Interviewer: The target is a putative anti-sigma regulatory factor, a serine/threonine protein kinase from Cyanophyceae.

Target sequence: MQSDFLIRQSSLQVTSDLKALETVLAWLEQFNHPDLTQETWWQYQVMVAEGFTNAARHAHQHLPTTTPILLEVHLYTQAIEIRIWDQGLPFDLPGKLADLLQQQPLLDPLEQESGRGLLFLHRLSDELSYSPVEPQGNCLLLRKYLVTAPAPYS

Starting binder sequence: MTRLERLKERRRELIRAQNRVFDILAEGAKLGREAGLSDEETRQLSLAAGQLSWAIDEAMDMIDEERRRLAQ

Designer: None of these binders has been made or tested, so every structure and binding effect is a prediction.

Interviewer: What does N19D do in the binder's first helix?

Designer: Predicted binding is essentially unchanged. A hydrogen bond to target R116 becomes a salt bridge, but binder I15 loses contact with that arginine, perhaps offsetting any gain. The starting design remains the parent sequence.

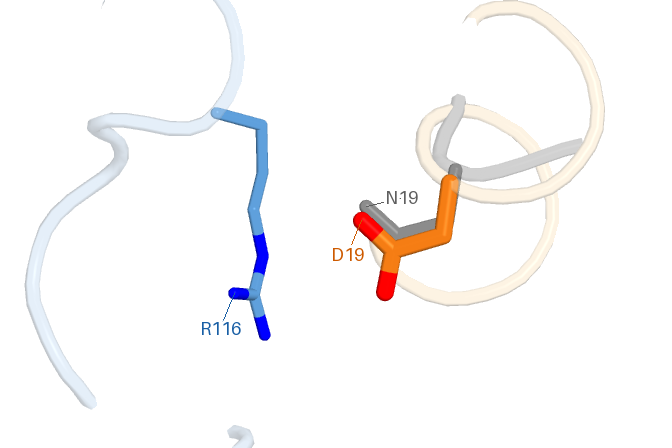
N19D beside target R116, with the old side chain gray, the new one orange and target residues blue. Dashes in these pictures mark polar contacts in a single prediction; only those that persist from model to model count as bonds in the text.

Interviewer: And G32S with L37T, in the binder's loop?

Designer: Predicted binding stays about the same, and neither edit is kept. Position 32 only grazes target Q38 either way. Position 37 hydrogen-bonds to Q38 through its backbone, which threonine does just as leucine did.

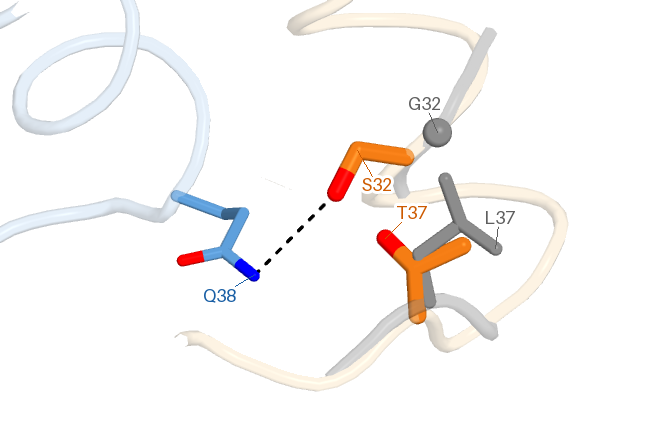
G32S and L37T with target Q38.

Interviewer: What about K8M with L47H?

Designer: This variant is predicted to bind more weakly. Binder K8 lay against target L110, while L47, in the second helix, met target L21, E22 and L25. Polar histidine may suit that leucine-rich patch poorly, but the variant cannot be placed reliably, and either edit could be responsible.

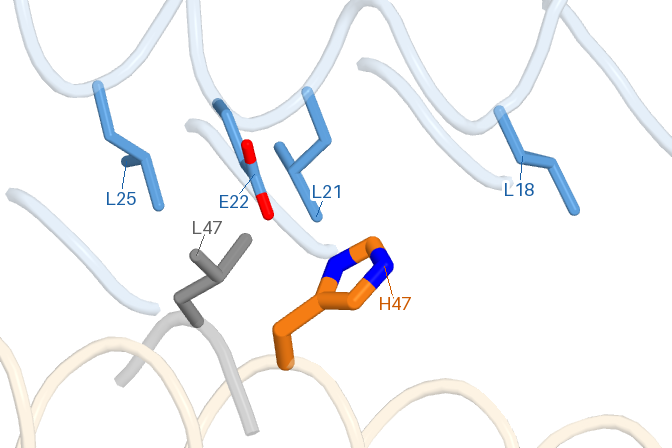
L47H with target L18, L21, E22 and L25.

Interviewer: How do F22M and D61S fare together?

Designer: Predicted binding is reduced. The binder gives up an aromatic ring against target E50 and F120, and the acid that paired with target R57. The new arrangement is uncertain, so I cannot separate those losses.

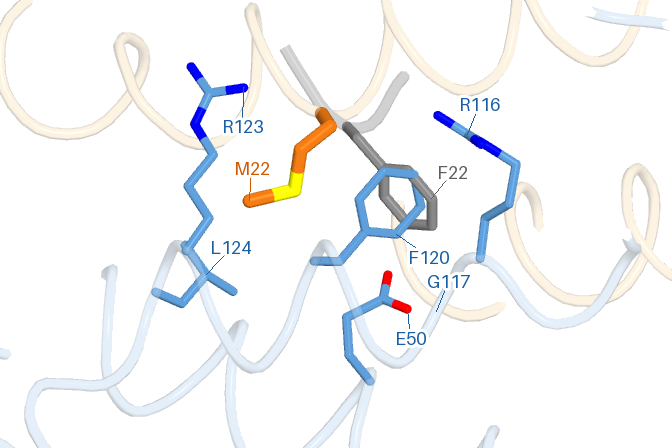
F22M with target E50, R116, G117, F120, R123 and L124.

Interviewer: And F22L alone?

Designer: Predicted binding is sharply reduced, with no dependable model of the complex. Being hydrophobic is apparently not enough here. Branched leucine may fit poorly where the flat ring met target F120.

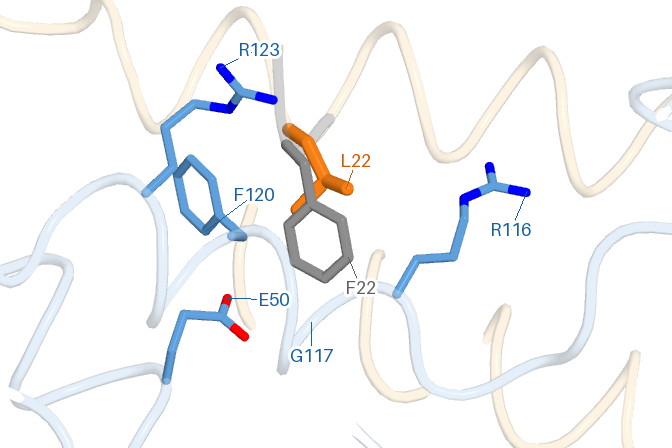
F22L with target E50, R116, G117, F120 and R123.

Interviewer: What happens with S38Y in the loop?

Designer: The variant is expected to bind more weakly. Serine and tyrosine both just brush target Q38, so the contacts don't explain the drop.

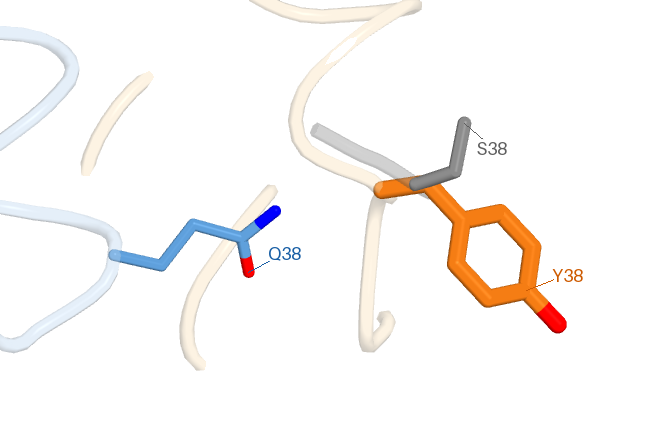
S38Y with target Q38.

Interviewer: Suppose F22M is paired with L37I?

Designer: Predicted binding is roughly unchanged. Binder M22 still reaches target F120, though not E50. I37 retains the backbone bond to target Q38 and adds contact with target W42, while some contacts elsewhere disappear. Flexible methionine seems tolerable in this company, which casts suspicion on D61S earlier without proving it. The parent sequence stays.

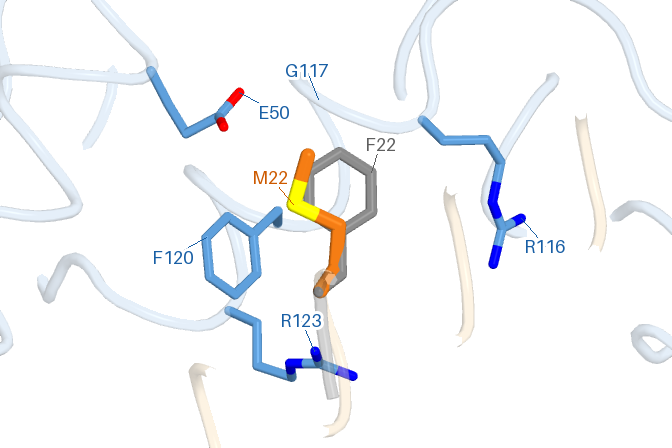
F22M with target E50, R116, G117, F120 and R123.

Interviewer: What do R11N and D39E do?

Designer: They reduce predicted binding. At binder position 11, the shorter asparagine still touches target L110 but bonds to the backbone of target P109 instead of Q112. Binder D39 hydrogen-bonded to target N32, whereas the longer glutamate loses that bond and approaches target E29. Repulsion between the acids may contribute, though neither edit is isolated.

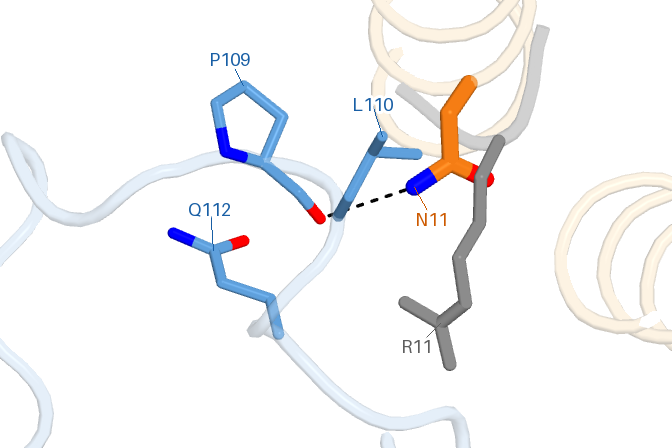
R11N with target P109, L110 and Q112.

Interviewer: How about S46A, in the second helix?

Designer: Predicted binding is improved. Serine only skimmed target L25, W42, Q45 and V46, while alanine settles against W42 and Q45. A methyl group probably suits this largely nonpolar spot better than a hydroxyl, and alanine also favors helices. This variant becomes the parent sequence.

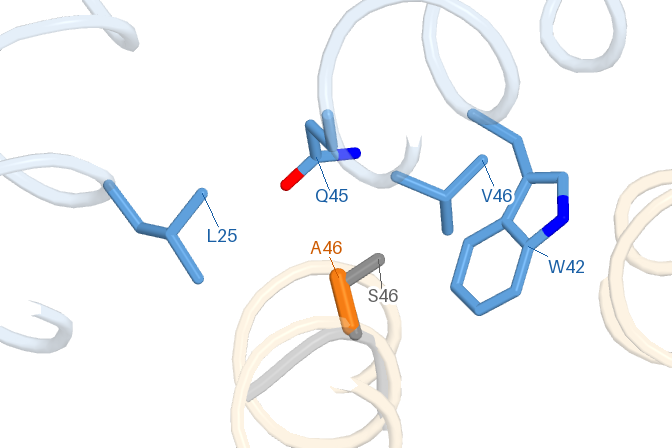
S46A with target L25, W42, Q45 and V46.

Interviewer: Next, A29G with M60Q?

Designer: That variant is predicted to bind far more tightly. Binder A29 rested against target E39, and glycine leaves only a glancing touch. M60 had no lasting partner, but glutamine lies against target E113, a charged neighbor plausibly suited to an amide. Binder I15 also regains contact with target R116. I cannot divide the credit, and both edits join the parent sequence.

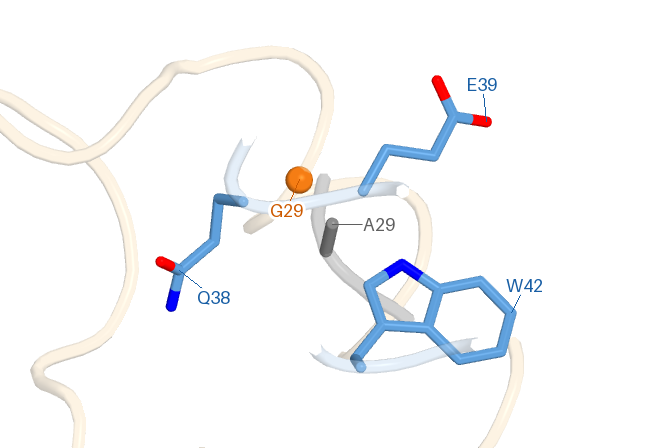
A29G with target Q38, E39 and W42.

Interviewer: What follows from F22Y and R33N?

Designer: Predicted binding barely changes, so neither is carried forward. Tyrosine preserves the ring's contacts with target V46 and F120 and adds a hydrogen bond to target E50. In the binder's loop, asparagine loses arginine's bonds to target N32 and the backbone of target L36. A gain and a loss may be cancelling.

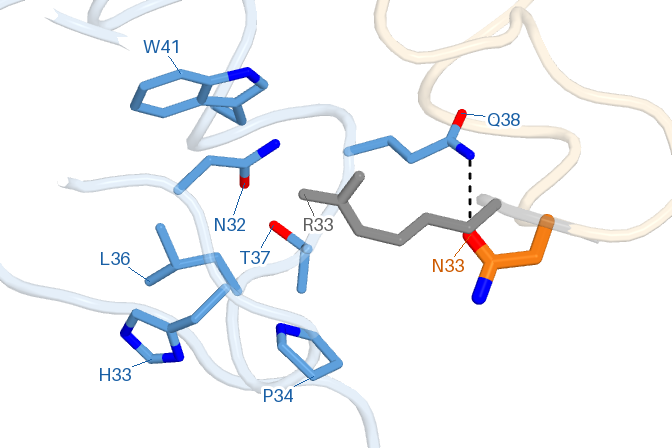
R33N with target N32, H33, P34, L36, T37, Q38 and W41.

Interviewer: And F22G with W54K?

Designer: Predicted binding is greatly reduced, and the binder's position becomes uncertain. Its F22 covered target V46 and F120, while W54 spread across target D17, L18, T53, A56 and R57. Removing both rings probably strips away much buried surface, and lysine could bring a positive charge near R57. Their separate costs are unknown.

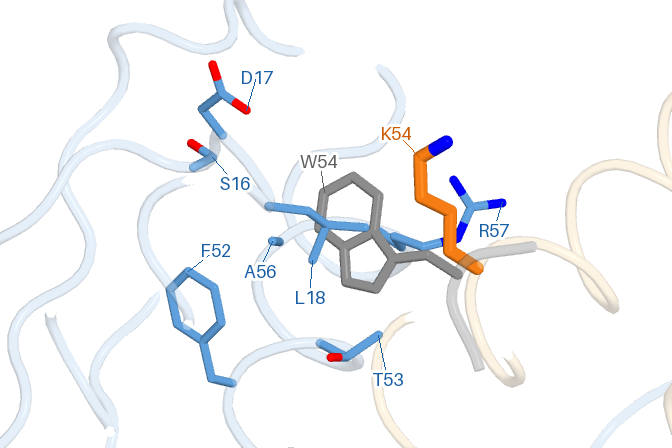
W54K with target S16, D17, L18, F52, T53, A56 and R57.

Interviewer: What about I15M with R67K?

Designer: The pair is predicted to bind more weakly, although both keep their partners: target L110 and R116 for position 15, and a salt bridge to target E113 for position 67. Elsewhere, binder R33 trades its hydrogen bonds for a salt bridge to target E39, and binder L25 loses its backbone bond to target W42. The local contacts offer no clear cause.

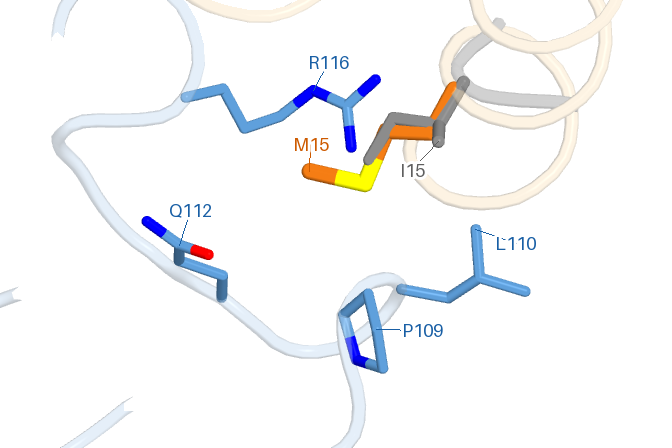
I15M with target P109, L110, Q112 and R116.

Interviewer: How do A49F and A59V turn out?

Designer: Predicted binding is improved. Binder A49 scarcely reached target E50, whereas phenylalanine meets target V46, E50 and F120, and binder F22 now touches target W42 and R123. Position 59 has no consistent target contact before or after. Filling space with the new ring is the likelier explanation, though it is not isolated. Both edits enter the parent sequence.

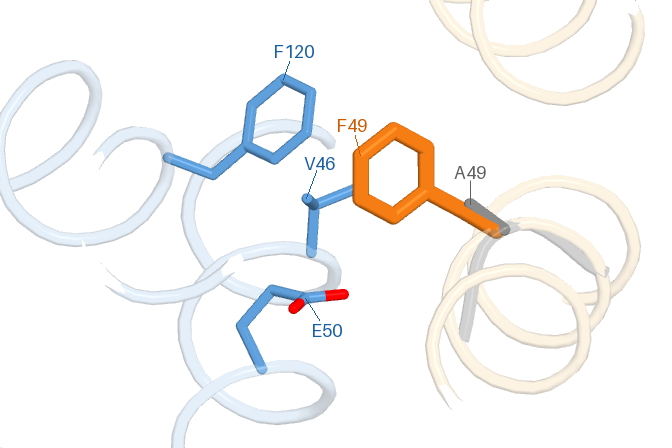
A49F with target V46, E50 and F120.

Interviewer: And R16Y with A26P, in the first helix?

Designer: Predicted binding is reduced. Binder R16 and A26 lightly touched target L110 and W42, respectively, and neither replacement holds a contact. Proline lacks the backbone NH that a helix uses, so distortion might explain why neighboring L25 loses its bond to target W42. Binder R33 loses its hydrogen bonds too.

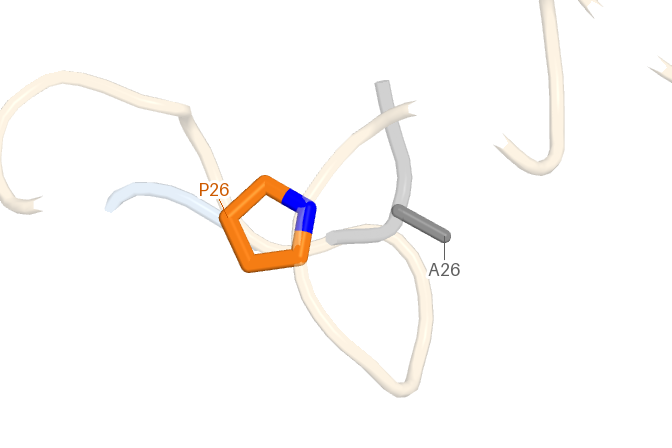
A26P, with the old binder laid onto the new pose and no target residue close enough to draw.

Interviewer: What does F49W do?

Designer: It is predicted to bind more weakly. Tryptophan still meets target V46 and F120 and even hydrogen-bonds to target E50. However, binder F22 and L25 lose interactions with target W42, and binder R33 loses its bond to target N32. The larger ring may nudge the binder out of place, so F49 stays.

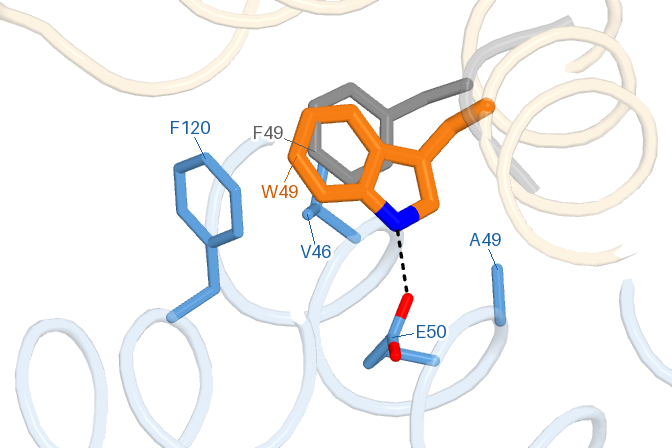
F49W with target V46, A49, E50 and F120.

Interviewer: Which design is best overall?

Designer: The one carrying A29G, S46A, A49F, A59V and M60Q. It is predicted to bind far more tightly than the start, and its interface is modelled with confidence.

Final binder sequence: MTRLERLKERRRELIRAQNRVFDILAEGGKLGREAGLSDEETRQLALAFGQLSWAIDEVQDMIDEERRRLAQ

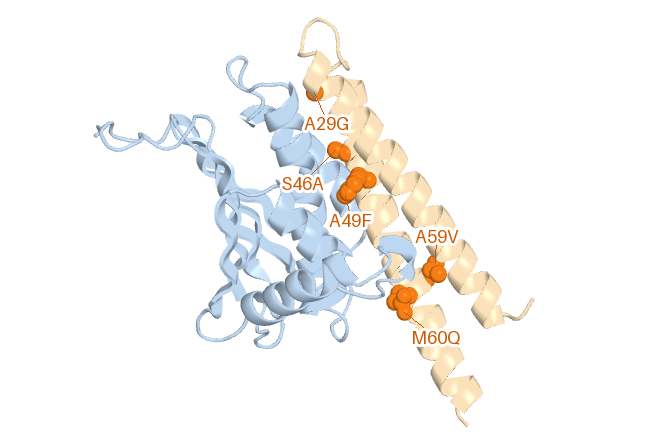
The final complex, with the target pale blue, the binder pale orange and side chains that differ from the start as orange spheres.

Interviewer: What does this target want from a binder?

Designer: The predictions favor nonpolar cover for target W42, V46 and F120, supplied by phenylalanines at binder positions 22 and 49, with a small alanine at 46 beside target Q45. Tyrosine or methionine at 22 appears tolerable in some combinations. Binder L47 covers target L21 and L25, and W54 covers target L18, F52 and A56, though those two were only changed alongside other edits.

Around this core, the models favor matching polar groups: binder Q18 and N19 for target R116, D57 and D61 for target R57, Q60 and R67 for target E113, and R33 and D39 for target N32. Glycine at 29 belongs to the largest predicted gain, together with Q60.

The predictions argue against leucine at 22, tyrosine at 38 and tryptophan at 49. Less certainly, since these came in pairs, they discourage removing the rings at 22 and 54, histidine at 47, proline at 26 and a longer acid at 39 near target E29.